# Reading mutations in a minibinder against the ribonuclease P protein

The target is the protein component of ribonuclease P from Bacillota, an enzyme that trims precursor tRNAs.

Target sequence: MGIITIKKNRDYRQVFTRGRYRSDRLLVLYRMANGTGGRRFGITVSRKLGGAVVRNRVRRRLKEICRLNPEAFPSGYDYVIVARPPAAECDHRVLTDSLLQLVGNIKNE

Its site combines helical residues, including N9, Y12, R13, F16, T17, R47 and R59, with strand residues such as T44, V45, S46 and V82, and the loop residues K7 and R84. The binder is an 89-residue helical miniprotein.

Starting binder sequence: MDRIERAYREALERLGDPKIAFLYALSEALDGEYGESYGETMADMIDSPRLTEETVTDAVEDIAEDNGLSEERLEEVLEALLAVVRRNQ

Here is the predicted structure of the unmutated complex.
Amino acid sequence: MGIITIKKNRDYRQVFTRGRYRSDRLLVLYRMANGTGGRRFGITVSRKLGGAVVRNRVRRRLKEICRLNPEAFPSGYDYVIVARPPAAECDHRVLTDSLLQLVGNIKNE
Amino acid sequence: MDRIERAYREALERLGDPKIAFLYALSEALDGEYGESYGETMADMIDSPRLTEETVTDAVEDIAEDNGLSEERLEEVLEALLAVVRRNQ
């Protein structure tokens, strides 16, 4: 079963401009309460990261991390994840550790 | 003042950053289910040093290409957004 993704650009904008965020060298993670009890993900990749094939691979890896780690992402929030250029070349375990650490840091605040 | 320009001006007044103001205007000009493409534009815009007509053009062209917008729609949206940016510099 896949993850539920944010579809409307208006909803992306709200999370980006009003959400809380944490970042590291690989990723930026934004989170905003959505008021619905659901959980939605916006997964974005900077166009500077590479061509379409590379960007789609990174996007798929991030989607997989979100799908396989539901306990790390509490319901009731919209999450936007921005992959920065170094994410193109890191291995999957490094990317996983980065994302999970970022989301854990937001939760402790 | 139209919806697109209102969104730009209100965001610019409140936030003081033309890049962010542009993202508000872009959302009004291409309101819909373009979230993934919009998010990529957002990420690129944040990394840009400043808003320029080239960055506006690149953003609109990228979304149009990703979503298969017609040349007519692309030109319409681009003209609207460039006009707003020019009027508010």

All structures and binding changes here come from a computational model that scores predicted interfaces, not from measurement. Mutations always refer to the binder, and each variant is built on and compared with the current lead, initially the starting design.

## E40->D

What follows from shortening this glutamate in binder helix 3 by one carbon?

The variant ranks better and becomes the current lead. E40 forms salt bridges with target R47 and R59. D40 keeps the R59 bridge, still packs against R47, and trades the R47 bridge for a hydrogen bond to the backbone of target V45. The shorter arm may place the carboxylate better against the strand. Other contacts shift too: binder D47 gains a salt bridge to target R84, while those to target R10 and R13 disappear.

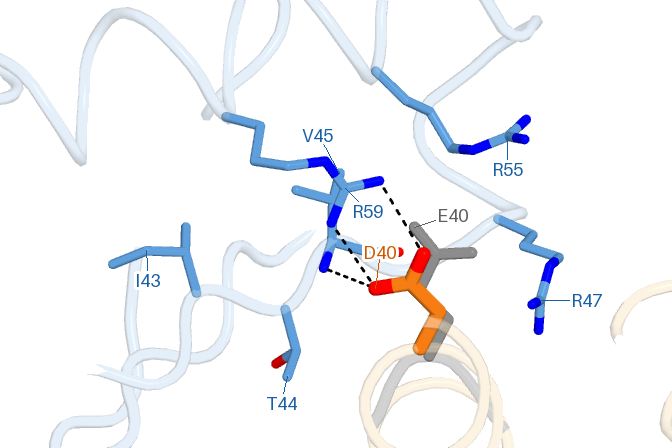
E40->D, with the old side chain in gray, the new one in orange, and target residues including V45, R47 and R59 in blue. These views use one predicted model apiece and draw its polar contacts as dashes; the description keeps to bonds found in a majority of the models.

## D44->Q

How does a longer, neutral amide compare with aspartate one turn further along helix 3?

It scores below the current lead, so D44 stays. The aspartate hydrogen-bonds to target S46 and the R47 backbone, and pairs with the charge of R47. Q44 merely rests against target R47 and K48, and the salt bridge to target R84 also goes. Glutamine probably has both the wrong reach and the wrong charge for this network.

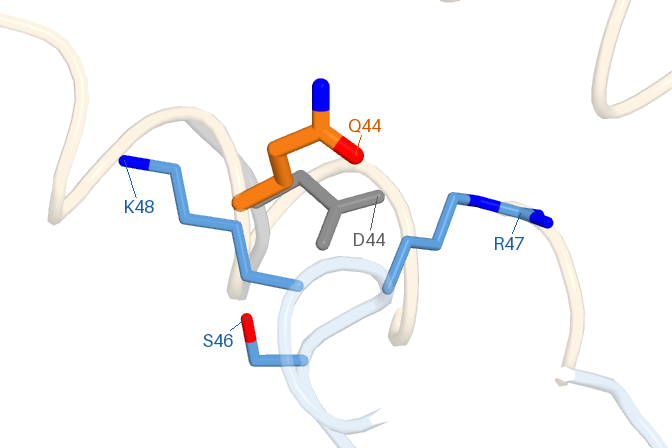
D44->Q beside target S46, R47 and K48.

## Y38->Q/G39->F/A43->T

What if helix 3 swaps a tyrosine for an amide and enlarges two small residues?

The variant ranks far worse, with no reliable bound structure, and is dropped. In the current lead, binder Y38 packs against target N9 and R13, G39 grazes target Y12 and T44, and A43 sits against target S46. Removing a ring while adding bulk at close quarters could keep the helix from seating, but no single mutation can be blamed.

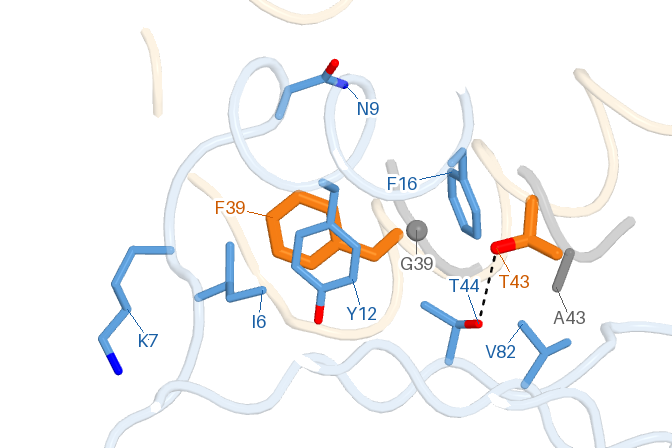
G39->F and A43->T near target Y12, F16, T44 and V82.

## E33->Q

Does the charge on this loop residue, just before helix 3, matter?

Predicted affinity is essentially unchanged, and the current lead keeps E33. Both versions make a backbone hydrogen bond with target N9, a contact that appears indifferent to the side chain's charge.

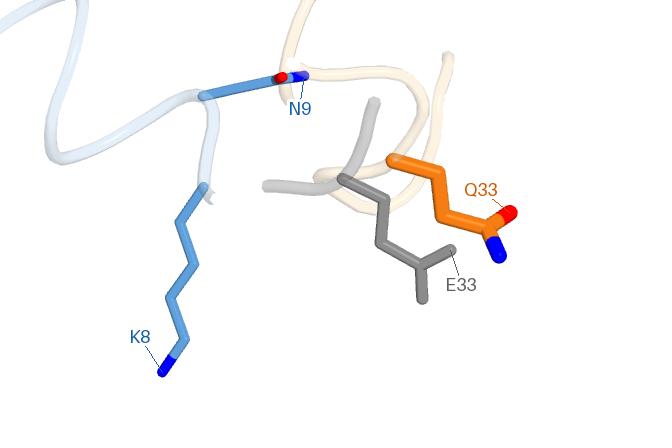
E33->Q next to target K8 and N9.

## M42->A/I46->L/D47->E

What comes of trimming a methionine, reshaping an isoleucine and lengthening an acid in helix 3?

The modelled interaction gets much stronger, and all three mutations enter the current lead. Binder M42 packs against target Y12 and F16, and I46 against target F16, Y30 and V82; A42 and L46 keep only F16. E47 preserves the salt bridge to target R84.

Meanwhile, binder A43 gains packing against target F16 and V82, and Y38 gains a hydrogen bond to target R13, although binder I20 and L23 leave F16. Less bulk may let helix 3 settle more snugly on the hydrophobic patch, but the credit belongs to the set.

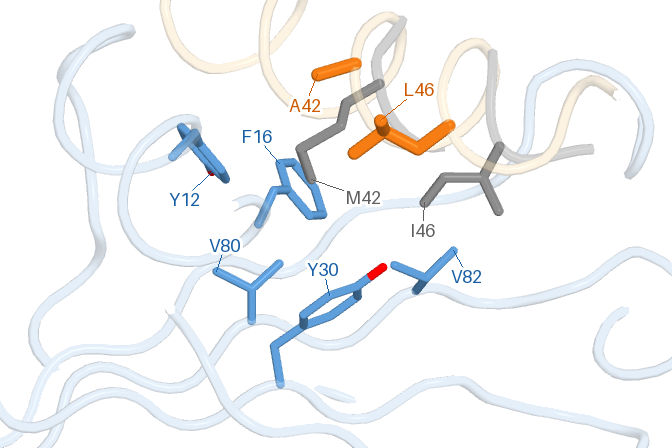
M42->A and I46->L among target Y12, F16, Y30 and V82.

## L15->F/E33->Q/M45->I

How do hydrophobic swaps in helices 1 and 3 fare alongside the loop glutamine?

This combination scores above the current lead and replaces it. Binder L15 has no stable target contact, whereas the larger F15 reaches target T17. Q33 retains the backbone bond with target N9, and neither M45 nor I45 steadily touches the target. Since E33->Q alone made little difference earlier, the new ring contact is a plausible contributor, though I45 could act through the binder's own packing.

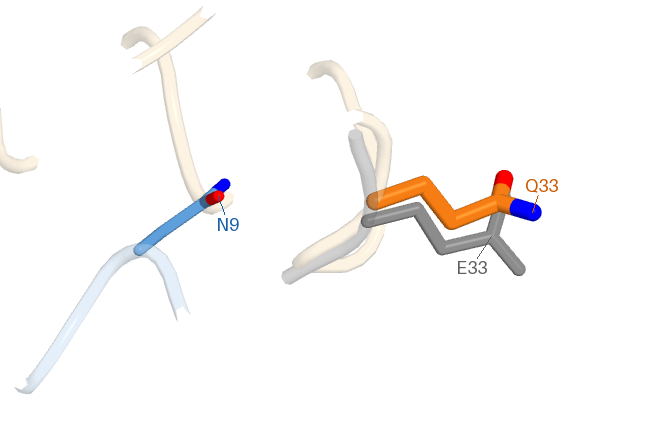
E33->Q beside target N9.

## A43->R/D44->G/L46->Y

What happens when helix 3 takes an arginine, a glycine and a tyrosine together?

They are expected to hurt badly: the model finds no convincing complex, and the current lead stands. Binder A43 and L46 normally pack against target F16, while D44 bonds to target S46 and the R47 backbone. Arginine brings bulk and positive charge to a hydrophobic spot on an already basic surface, glycine removes the bonding side chain, and tyrosine adds a large ring with a hydroxyl. Any of these might contribute.

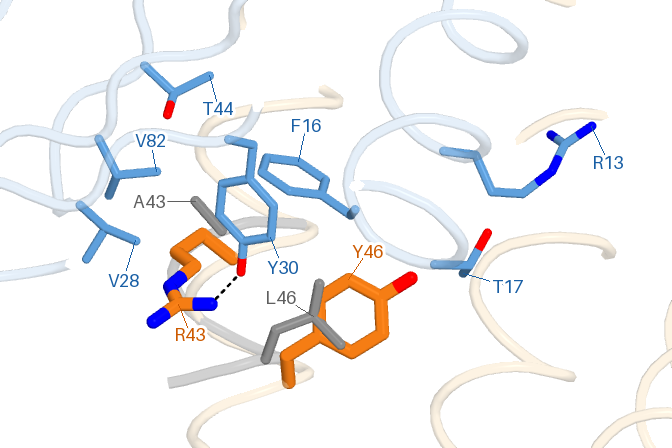
A43->R and L46->Y near target F16, Y30, T44 and V82.

## S37->D/T41->E

What is the effect of turning two hydroxyl residues in helix 3 into acids?

Predicted affinity decreases sharply, no dependable binding arrangement emerges, and the pair is discarded. Binder S37 makes a backbone hydrogen bond with target R47, and T41 hydrogen-bonds to the same arginine. Acids might seem natural partners for it, but binder D40, D44, D62 and D66 are already nearby. Two more could repel their neighbours or disturb the geometry around R47.

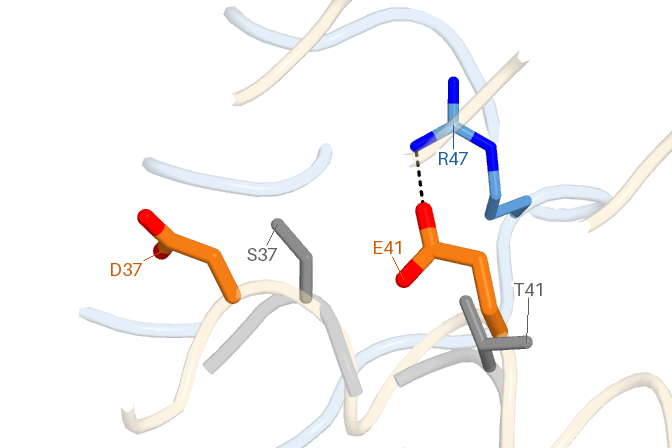
S37->D and T41->E around target R47.

## Y24->S/G32->K/G35->N

How does the design respond to a smaller residue in helix 2 and side chains on two glycines, in the loop and at the start of helix 3?

The variant ranks worse and is not kept. Binder Y24 lies against target R13, whereas S24 hydrogen-bonds to it. K32, like the glycine, only brushes target N9. N35 replaces a backbone bond to N9 with another hydrogen bond and packs against target K7. Binder L23 and Y38 also gain packing on R13. These additions may not repay the loss of the ring and of the glycines' flexibility, or the extra positive charge.

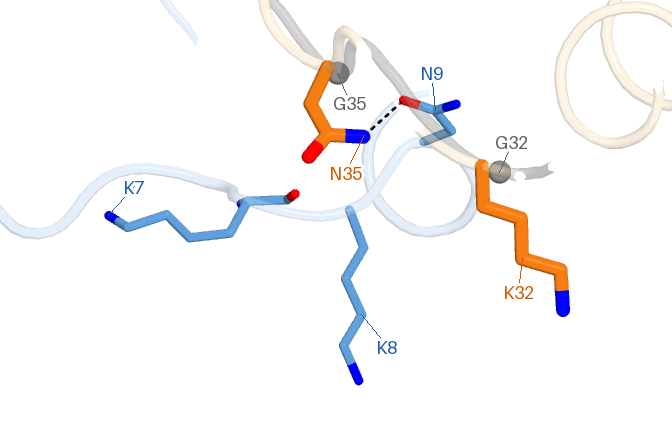
G35->N and G32->K near target K7, K8 and N9.

## Y38->T/A43->L

What if helix 3 loses bulk at one position and gains it at another?

The result scores far below the current lead, without a trustworthy docked structure, and is set aside. Binder Y38 packs against target N9 and hydrogen-bonds to R13, a span threonine is unlikely to cover. Leucine suits the chemistry of target F16 and V82 but may not fit where A43 does. All three variants that enlarge A43 lose a clear binding mode, although each carries other mutations.

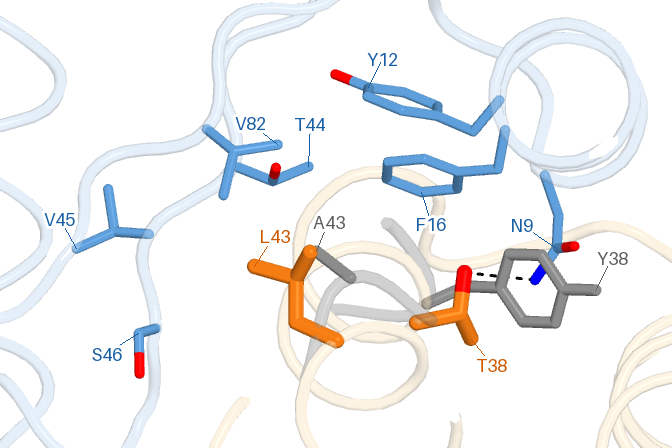
A43->L and Y38->T with target N9, Y12, F16 and V82.

## D40->Y

How does an aromatic ring compare with aspartate at binder position 40?

The modelled interaction gets much weaker, so D40 remains. Its bond to the backbone of target V45 and its salt bridge to R59 give way to a backbone hydrogen bond with target T44 and packing against R47. Binder S37 and T41 also lose their bonds to R47, and a new salt bridge from binder E65 to that arginine does not rescue the design. With aspartate ahead of both glutamate and tyrosine, this spot appears to favor a short acid.

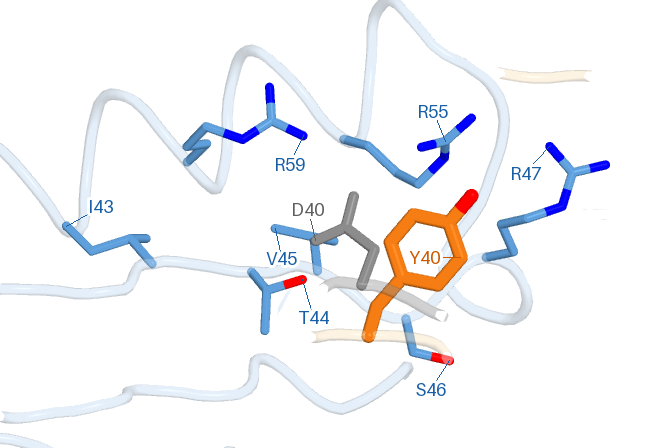
D40->Y among target T44, V45, R47 and R59.

## G39->A

What does one added methyl group do at this helix 3 position?

The variant scores about level with the current lead, which retains G39. Glycine sits at the edge of contact with target Y12, F16 and T44, while alanine packs against Y12. There seems to be room for a methyl, but little reward for it.

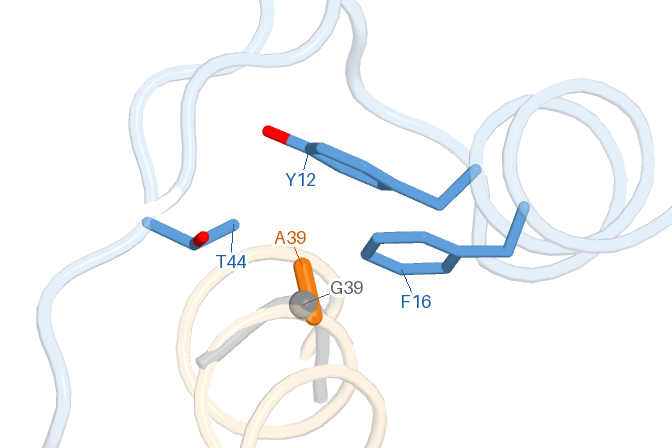
G39->A near target Y12, F16 and T44.

## Y24->F/L74->K

What follows from removing a hydroxyl in helix 2 and placing a lysine in helix 5?

Predicted affinity increases, and this becomes the current lead. Binder F24 packs against target R13 just as Y24 does, so the hydroxyl appears dispensable. Neither L74 nor K74 has a lasting target contact. The contacts do not explain the gain or show which mutation supplies it.

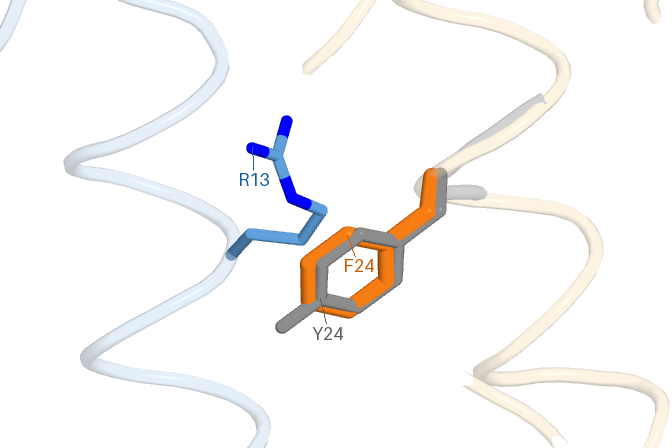
Y24->F against target R13.

## L46->F

How does a ring compare with leucine late in helix 3?

The two rank about equally, and L46 is kept. Either packs against target F16, though with phenylalanine, binder Y38 loses its contact with target Y12. The position seems to accept different hydrophobic shapes without benefiting from extra size.

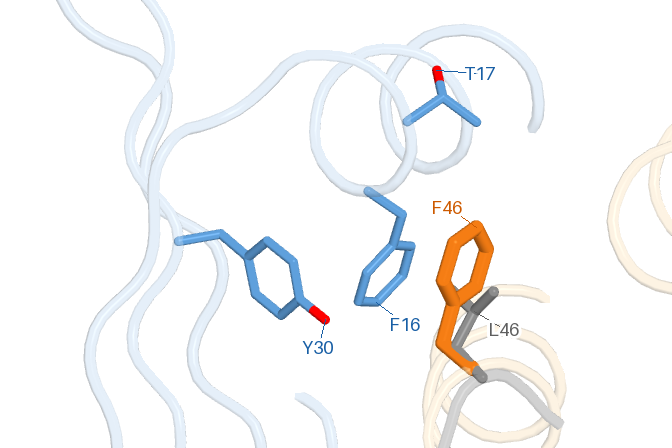
L46->F beside target F16, T17 and Y30.

## A42->Q/L46->V/E47->D

What if helix 3 gains a glutamine while two later side chains shorten?

The set is expected to hurt considerably and is not carried forward. Binder A42 touches only target F16, while Q42 also packs against R13 and hydrogen-bonds to the backbones of target N9 and R13. V46 still meets F16, and D47 still pairs with target R84. However, binder S27 and Q33 lose their bonds to N9, and E36 loses its salt bridge to target R59. The glutamine may win local contacts by shifting the wider interface, though its effect is not isolated.

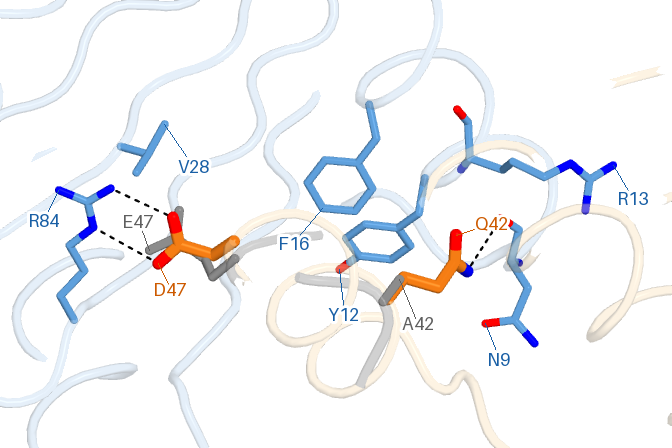
A42->Q and E47->D with target N9, R13, F16 and R84.

## G32->E/D44->W/D66->Y

How does an acid in the loop fare when aromatics replace aspartates in helices 3 and 4?

The variant ranks worse, leaving the current lead in place. Where binder G32 only skims target N9, E32 makes a backbone-to-backbone bond with it and packs against target R10. But W44 gives up the bonds to target S46 and the R47 backbone for packing against R47 and K48, much as Q44 does. Y66 loses the salt bridge to R47, and binder T41 loses its bond there too. Dismantling this polar network probably outweighs the new loop contacts.

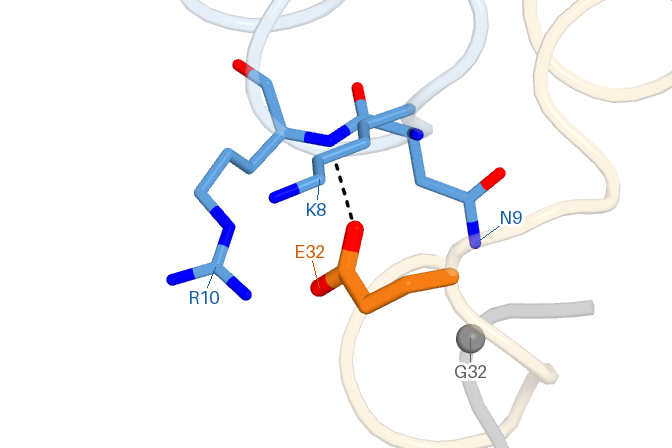
G32->E next to target K8, N9 and R10.

## The resulting design

The best design overall is the lead established by Y24->F/L74->K. It carries L15->F/Y24->F/E33->Q/E40->D/M42->A/M45->I/I46->L/D47->E/L74->K, ranks far better than the start, and has a confidently predicted interface.

Final binder sequence: MDRIERAYREALERFGDPKIAFLFALSEALDGQYGESYGDTAADILESPRLTEETVTDAVEDIAEDNGLSEERKEEVLEALLAVVRRNQ

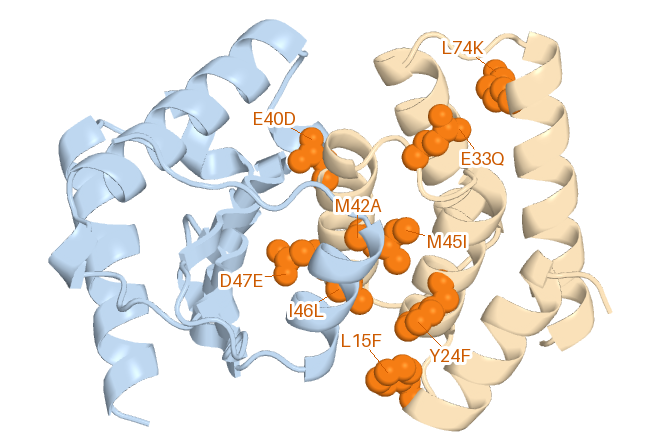
The whole final complex, with the target in pale blue, the binder in pale orange, and side chains that differ from the start as orange spheres.

## What this target wants

The predictions favor an interface carried by binder helix 3, with short acids at 40 and 44. D40 links the target's V45 backbone and R59, while D44 engages target S46 and the R47 backbone. Binder S37, T41, D62 and D66 surround R47, and E36 and E47 pair with target R59 and R84.

Against target F16, the favored pattern is alanine at binder 42 and 43, with leucine or phenylalanine at 46 and glycine or alanine nearby at 39. The best-ranked design also has Y38 spanning target N9, Y12 and R13, a ring at 24 against R13, and F15 on target T17, though these are never tested singly.

The clearest things to avoid are an aromatic at 40 and trading D44 for a longer, neutral side chain. Combined mutations also argue against enlarging 43, removing the ring at 38, or making both 37 and 41 acidic. On this basic surface, the predictions favor well-placed acids and a close fit over simply adding charge or contacts.